# Shaping a minibinder against tail completion protein gp17

The target was tail completion protein gp17 from Hyphomicrobiales, or possibly one domain of it. The site of interest was a mostly helical surface that mixed nonpolar side chains with acidic and basic ones.

Target sequence: MRALSDALYARMAEDSALTALLGEWQGNPSIITFRPVPDDAERPIILASTTVSDVDRDITNARGRQVVRDIAIYGRADSQFDAVEIAAERVRALFHRRPLTVAGFRVIVVTATGPILAPTDPDETGRIITLTIRMDEQP

Starting binder, 67 residues with three helices: SLSSEELRERMKELYREYVRAEYENRGAPPASIIDEDEFLEFLAAAYRYFGSDEAFFEFMRRVIEKI

Here is the predicted structure of the unmutated complex.
């Protein structure tokens, strides 16, 4: 869902405490909400294109949605372990029970879980934060 | 090691450095700068990953320097 991806990007890209921990891609923080992932994006990198689930949660007079999204952070195992750990903590803090503006929706609640270990190649380190977002479609 | 009170005061010093970096390096409007309580909560969460106060503050100072 594009509106949600834009909201996730904006919240993360505007936070200097987070972006100071990240590499760059084309003059912007290495935060990728699309596929394919650019192979020239500098680490540490955030991958925020994965939807775990997207289900209807309709009630009598509202068209509700519950969306579960993964935000994965990767870096070099030999030099970026601390940056990835702290970036994951910052991502959690940016979203957990915080307001989020998503165009066309009224966001009810955002919860974040993690960080947990991400599957990685041996030369990488990774963490995943999972967001659960409950929201209603606006008329 | 630092007492809880000393640790909190050092974290407030980091916050002031963060605010200065936002103003001087990024030209950030005041409304977009993370408030002190939010920033201290972030630092407290991050602190748990370090084995010493010195390692924590050295790491965070370098992060702020990149702003």
């Amino acid at each position: 869902m594009r509106a949600l991806s834009d909201a996730l990007y904006a919240r993360m890209a505007e936070d200097s405490a987070l972006t100071a921990l990240l590499g760059e891609w084309q003059g912007n923080p290495s935060i990728i909400t699309f596929r394919p992932v650019p192979d020239d994006a500098e680490r540490p990198i955030i991958l925020a294109s994965t939807t775990v689930s997207d289900v209807d949660r309709d009630i009598t007079n509202a068209r509700g949605r519950q969306v579960v999204r993964d935000i994965a952070i990767y870096g070099r195992a030999d030099s970026q372990f601390d940056a990835v750990e702290i970036a994951a903590e910052r991502v959690r803090a940016l979203f957990h029970r915080r307001p989020l503006t998503v165009a066309g929706f009224r966001v009810i609640v955002v919860t974040a879980t993690g960080p947990i270990l991400a599957p990685t190649d041996p030369d990488e380190t990774g963490r995943i934060i999972t967001l659960t977002i409950r929201m209603d479609e606006q008329p | 090691s630092l007492s809880s009170e000393e640790l909190r005061e050092r974290m407030k010093e980091l916050y002031r450095e963060y605010v200065r970096a936002e103003y001087e390096n990024r030209g950030a409007p005041p409304a977009s700068i993370i408030d002190e309580d939010e920033f201290l909560e972030f630092l407290a969460a991050a602190y748990r990953y370090f084995g010493s106060d010195e390692a924590f503050f050295e790491f965070m100072r370098r992060v702020i320097e990149k702003i």

Nothing was measured in a lab: every structure and every outcome came from computational prediction. Each mutant was built on the running best and compared with it. Residues belong to the binder unless labelled as the target's.

## The binder's helices and loops

The starting design had no reliable placement on the target, so the contacts of its residues were unknown. The first mutant, I34F+I67L, replaced two loop isoleucines, one between helices 1 and 2 and one at the chain's end. It behaved in the prediction as a weaker binder. Its placement was also uncertain, and neither the aromatic ring nor the leucine could be singled out.

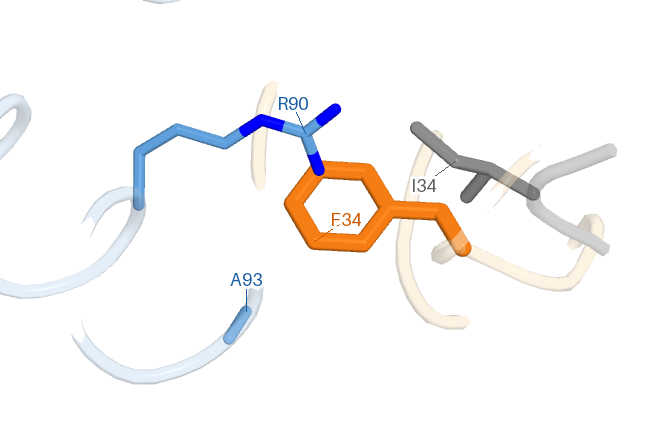
I34F near target Arg90 and Ala93, with the old side chain in gray, the new one in orange and target residues in blue. In every panel, a dashed line is a polar contact in that particular model; a bond that most other predictions lack is treated as absent in the text.

E22D+A46Q shortened an acid in helix 1 and put a longer, polar side chain in place of a helix 2 alanine. With this pair, affinity was expected to fall. No dependable contacts emerged to explain why.

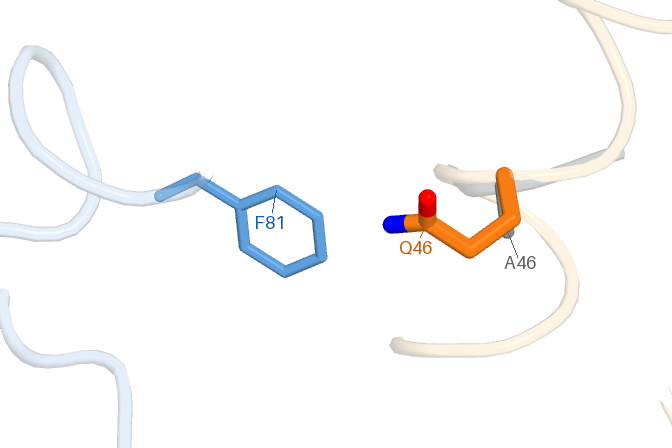
A46Q, shown with target Phe81.

I67A trimmed the last side chain to a methyl group. The predicted verdict was weaker binding. Lost nonpolar surface may have mattered, although the complex was too uncertain to show it.

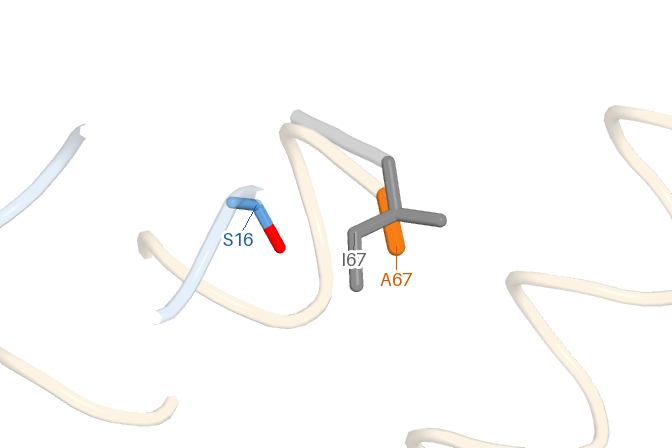
I67A, shown with target Ser16.

R26L+V63W removed a positive charge from helix 1 and put a bulky ring on helix 3. Once both were in the sequence, computed affinity was lower. The added hydrophobic surface did not settle the binder on the target.

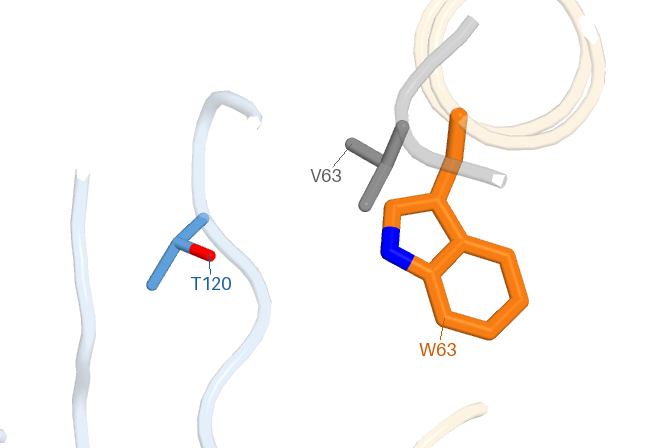
V63W, shown with target Thr120.

F42L+A46I+F50Y reshaped one face of helix 2, removing a ring, enlarging an alanine and adding a hydroxyl. This mutant was modelled as a poorer binder. Its position remained unresolved, as did the part played by each swap.

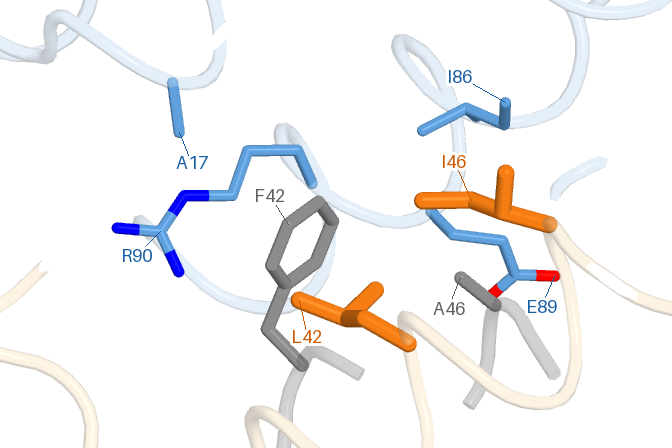
F42L+A46I, shown with target Ala17, Ile86, Glu89 and Arg90.

R26H+I34W put histidine in helix 1 and tryptophan in the following loop. When the binder carried both, predicted affinity fell. A second aromatic at position 34 had now accompanied a loss, though neither had been tried alone.

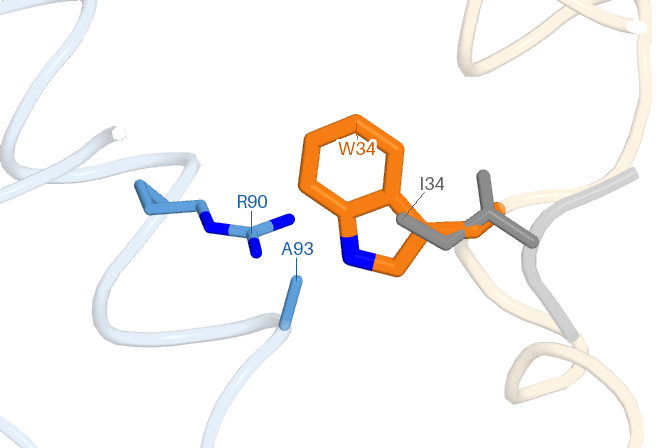
I34W, shown with target Arg90 and Ala93.

E22S exchanged the helix 1 glutamate for a small, neutral side chain. Binding, as computed, worsened. Together with the aspartate mutant, this suggested that glutamate's reach might matter.

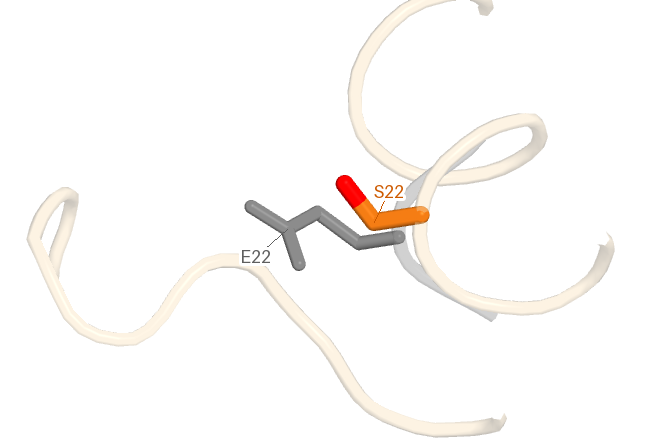
E22S, with no target residue near enough to draw.

V63E placed an acid at a nonpolar position in helix 3. With it in place, expected affinity was lower. The charge may have disturbed packing, but no trustworthy contacts were available to support that idea.

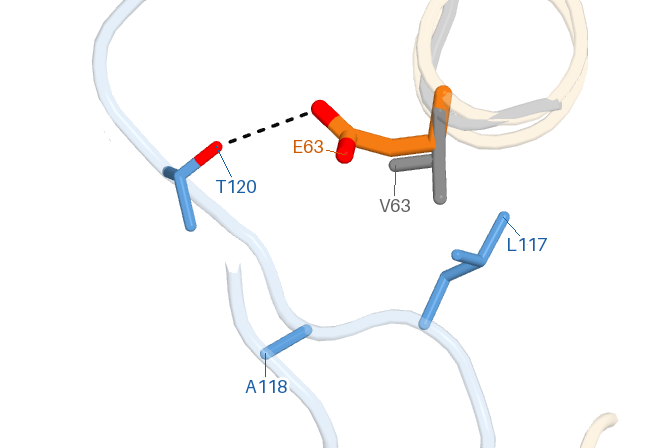
V63E, shown with target Leu117, Ala118 and Thr120.

I34S+A46S put small polar residues at nonpolar positions in the loop and helix 2. The mutant behaved as a compromised binder in the model. Either position might have preferred a hydrocarbon side chain.

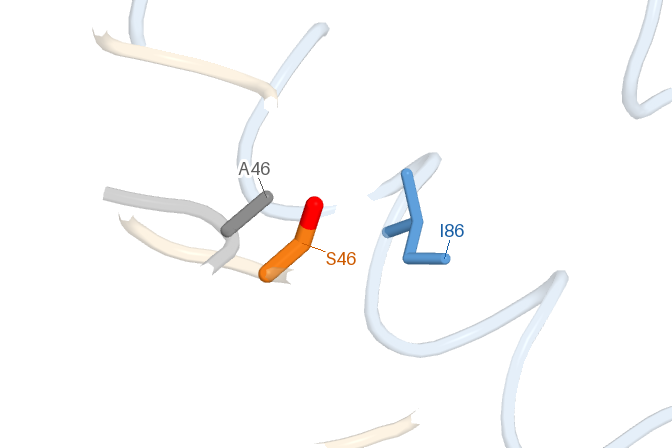
A46S, shown with target Ile86.

E38I replaced a helix 2 acid with a branched hydrophobe. Affinity was predicted to drop. The charge may have been useful, although this mutant's placement was too doubtful to identify a partner.

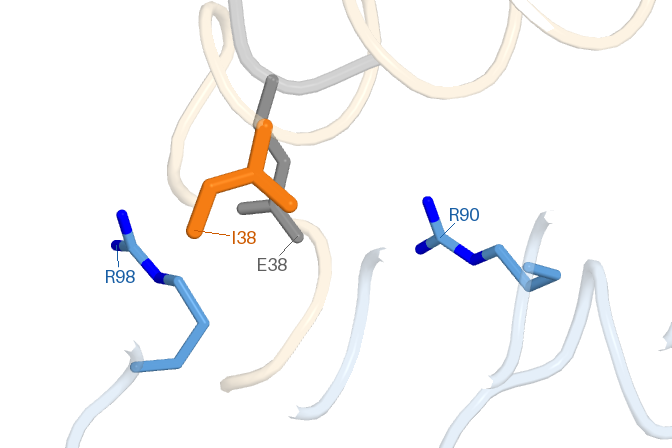
E38I, shown with target Arg90 and Arg98.

E22G+F42V removed a side chain from helix 1 and shrank one on helix 2. The computed verdict was poorer binding. Glycine and valine both tend to suit helices less well than the residues they replaced, which offered one possible reason.

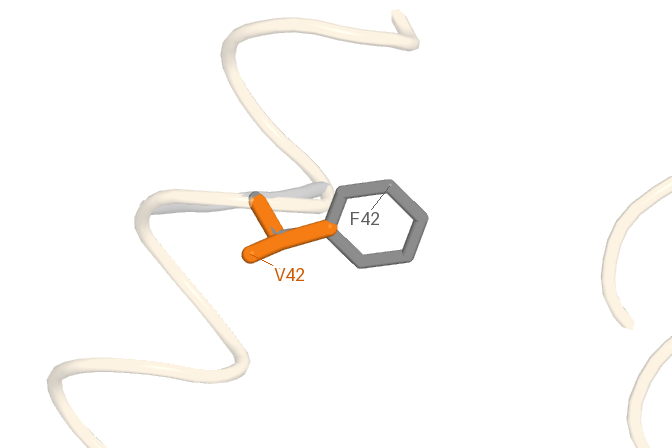
F42V, with no target residue near enough to draw.

I34M, made like all the preceding mutants on the starting design, exchanged the branched loop isoleucine for methionine. Once it was in the sequence, predicted affinity was far higher, and this mutant became the running best.

The binder now had a well-defined position, with Met34 lying against target Arg90. Arginine has a hydrocarbon stem beneath its charged tip, and a flexible, unbranched hydrophobe can fit along it. That fit plausibly set methionine apart from isoleucine, the rigid aromatics and small, polar serine.

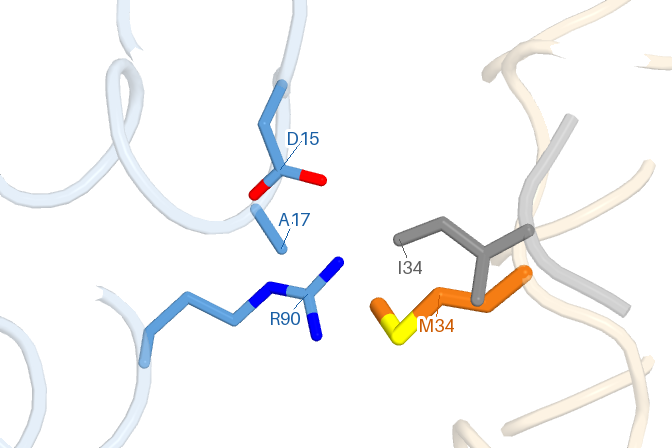
I34M, shown with target Asp15, Ala17 and Arg90.

## The C-terminal end and the surrounding surface

N25H+K66R+I67V changed helix 1, helix 3 and the last residue. Asn25 had no lasting partner on the target. Lys66 rested on target Ala20 and hydrogen-bonded to its backbone, while Ile67 touched target Ser16. The mutant was modelled as an improved binder, and all three swaps were carried forward.

Arg66 kept lysine's contacts and added a hydrogen bond to the backbone of target Leu22. Val67 still touched target Ser16, His25 found no regular partner, and Ser32 gained a hydrogen bond to the backbone of target Glu14. Arginine's broad tip can bridge backbone carbonyls, a plausible source of the gain, but that swap was never tested alone.

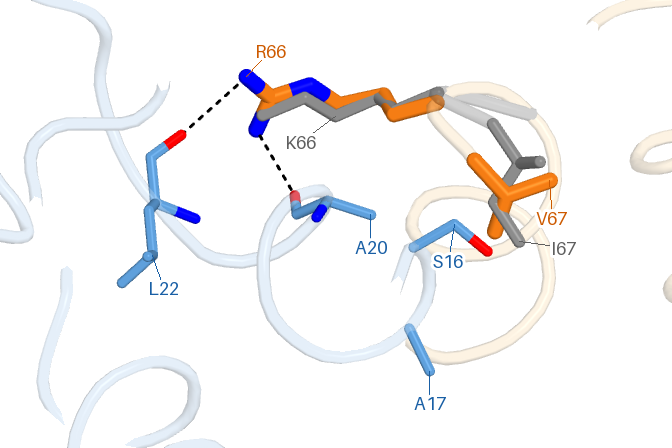
K66R+I67V, shown with target Ser16, Ala17, Ala20 and Leu22.

A44E+D53S added an acid to helix 2 and removed one from helix 3, at positions with no persistent target contact. With these swaps, affinity was expected to fall sharply, and the running best stood. Neither new residue engaged the target consistently, so the contacts did not explain the loss.

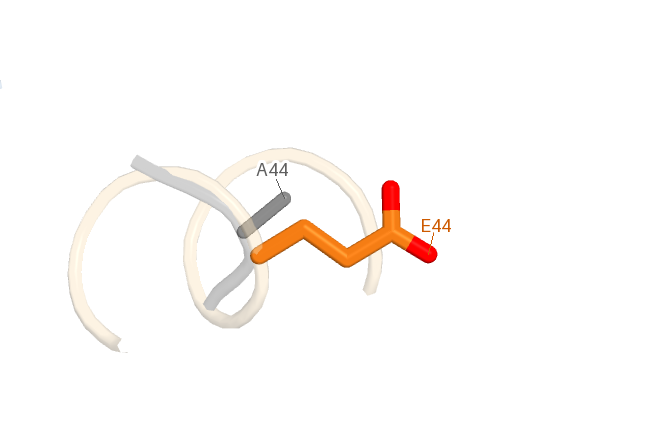
A44E, with no target residue near enough to draw.

## Helix 2 and the surface around target Ile86

Y49I+F50I replaced two aromatics on helix 2. Tyr49 lay against target Glu85 and Glu89 and hydrogen-bonded to the latter, while Phe50 contacted target Asp82 and Ile86. The predicted verdict was stronger binding, and both swaps joined the running best.

Ile49 gave up the hydrogen bond and sat against target Asp82, Glu85 and Ile86. Ile50 kept phenylalanine's partners, and Ala45 now reached target Glu89. The smaller side chains may have let the helices fit more closely around target Ile86, a nonpolar spot among acids. Such packing can outweigh a surface hydrogen bond that competes with water.

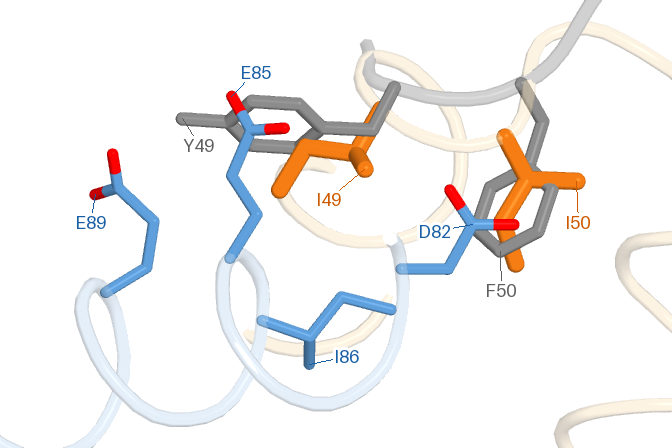
Y49I+F50I, shown with target Asp82, Glu85, Ile86 and Glu89.

A45E+I49A changed the alanine touching target Glu89 and the isoleucine spanning target Asp82, Glu85 and Ile86. Once both were present, computed affinity was much lower, and neither was kept.

Glu45 brought a negative charge close to target Glu89, while Ala49 reached only target Ile86. Repulsion and lost packing were both likely costs, though their shares could not be separated.

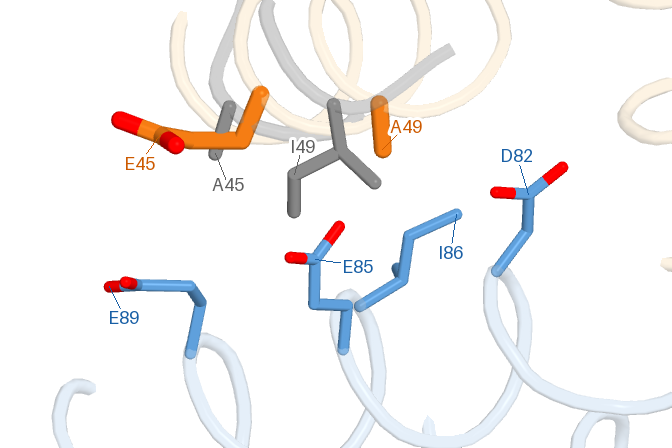
A45E+I49A, shown with target Asp82, Glu85, Ile86 and Glu89.

## Around target Ser16, Glu89 and Arg90

Y18R+E38D altered a helix 1 tyrosine that only grazed target Ser16 and a helix 2 glutamate that formed salt bridges with target Arg90 and Arg98. This mutant behaved in the prediction as a much weaker binder and was set aside.

Arg18 lay against target Ser16 and hydrogen-bonded to its side chain and backbone. Asp38, however, held only target Arg90. Met34 also lost its contact with target Arg90, as did Ala45 with target Glu89. Aspartate was probably too short to span both arginines, a reading consistent with the earlier E38I result, although Arg18 could also have shifted the binder.

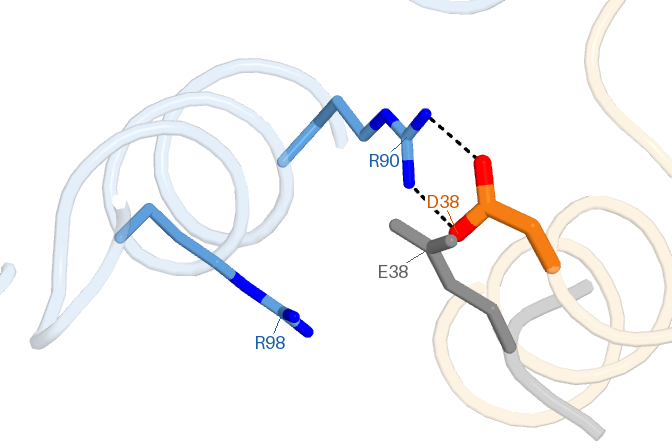
E38D, shown with target Arg90 and Arg98.

A31E+A45V changed a loop alanine with no stable target contact and the helix 2 alanine beside target Glu89. When the binder carried both, predicted affinity rose, making this the running best.

Val45 stayed against target Glu89, and Glu31 found no lasting partner. Elsewhere, Tyr18 gained a hydrogen bond to target Ser16, and Phe42 met target Leu21. Valine may have filled the space better than alanine without glutamate's repulsion, but an indirect contribution from Glu31 remained possible.

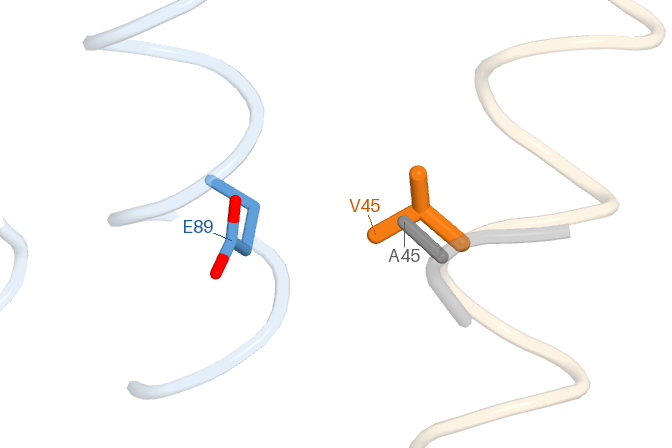
A45V, shown with target Glu89.

M34F+V67L replaced the loop methionine resting on target Arg90 and the terminal valine, which by now only brushed target Ser16 and Ala20. The computed verdict was far weaker binding, so the running best was retained.

Leu67 settled against target Ser16, but Phe34 made no consistent target contact, and Phe42 lost target Leu21. The rigid ring probably could not follow the arginine as methionine had. The very first mutant also paired Phe34 with Leu67, however, so neither comparison isolated the ring.

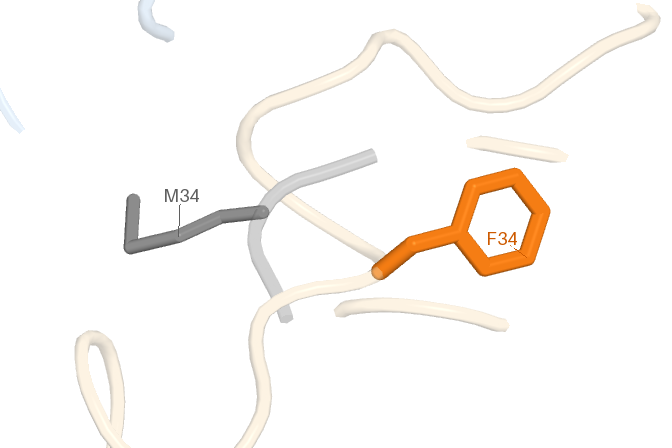
M34F, with no target residue near enough to draw.

## The whole interface

The best design overall carried N25H+A31E+I34M+A45V+Y49I+F50I+K66R+I67V. It was predicted to bind far better than the start, and its interface was modelled with confidence.

Final sequence: SLSSEELRERMKELYREYVRAEYEHRGAPPESIMDEDEFLEFLAVAYRIIGSDEAFFEFMRRVIERV

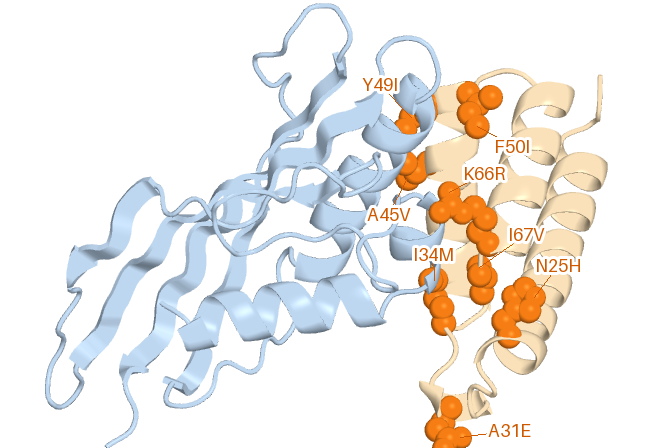
The final complex, with the target in pale blue, the binder in pale orange and side chains that differ from the start as orange spheres.

The predictions favored a nonpolar face on helix 2, centred on target Ile86. Phe42, Ala46, Ile49 and Ile50 all touched that residue, as did Phe59 from helix 3, and both phenylalanines also reached target Leu21. Isoleucines at 49 and 50 were preferred as a pair over the original aromatics, and position 45 did best with a compact, uncharged side chain beside target Glu89.

Around that face, the predictions favored flexible methionine at 34 against target Arg90, the only gain traced to a single swap, and glutamate at 38, long enough to reach target Arg90 and Arg98. The best design also had Arg66 bonding to the backbone of target Leu22, while Tyr18 and Glu22 hydrogen-bonded to target Ser16 and Arg26 rested against it.

Single swaps argued against isoleucine at 38, serine at 22, an acid at 63 and alanine at 67. With less certainty, because the swaps came in combinations, the predictions also disfavored aromatics or serine at 34, a shorter acid at 38, an acid at 45, alanine at 49, replacements for Phe42 or Ala46, and the pair A44E+D53S.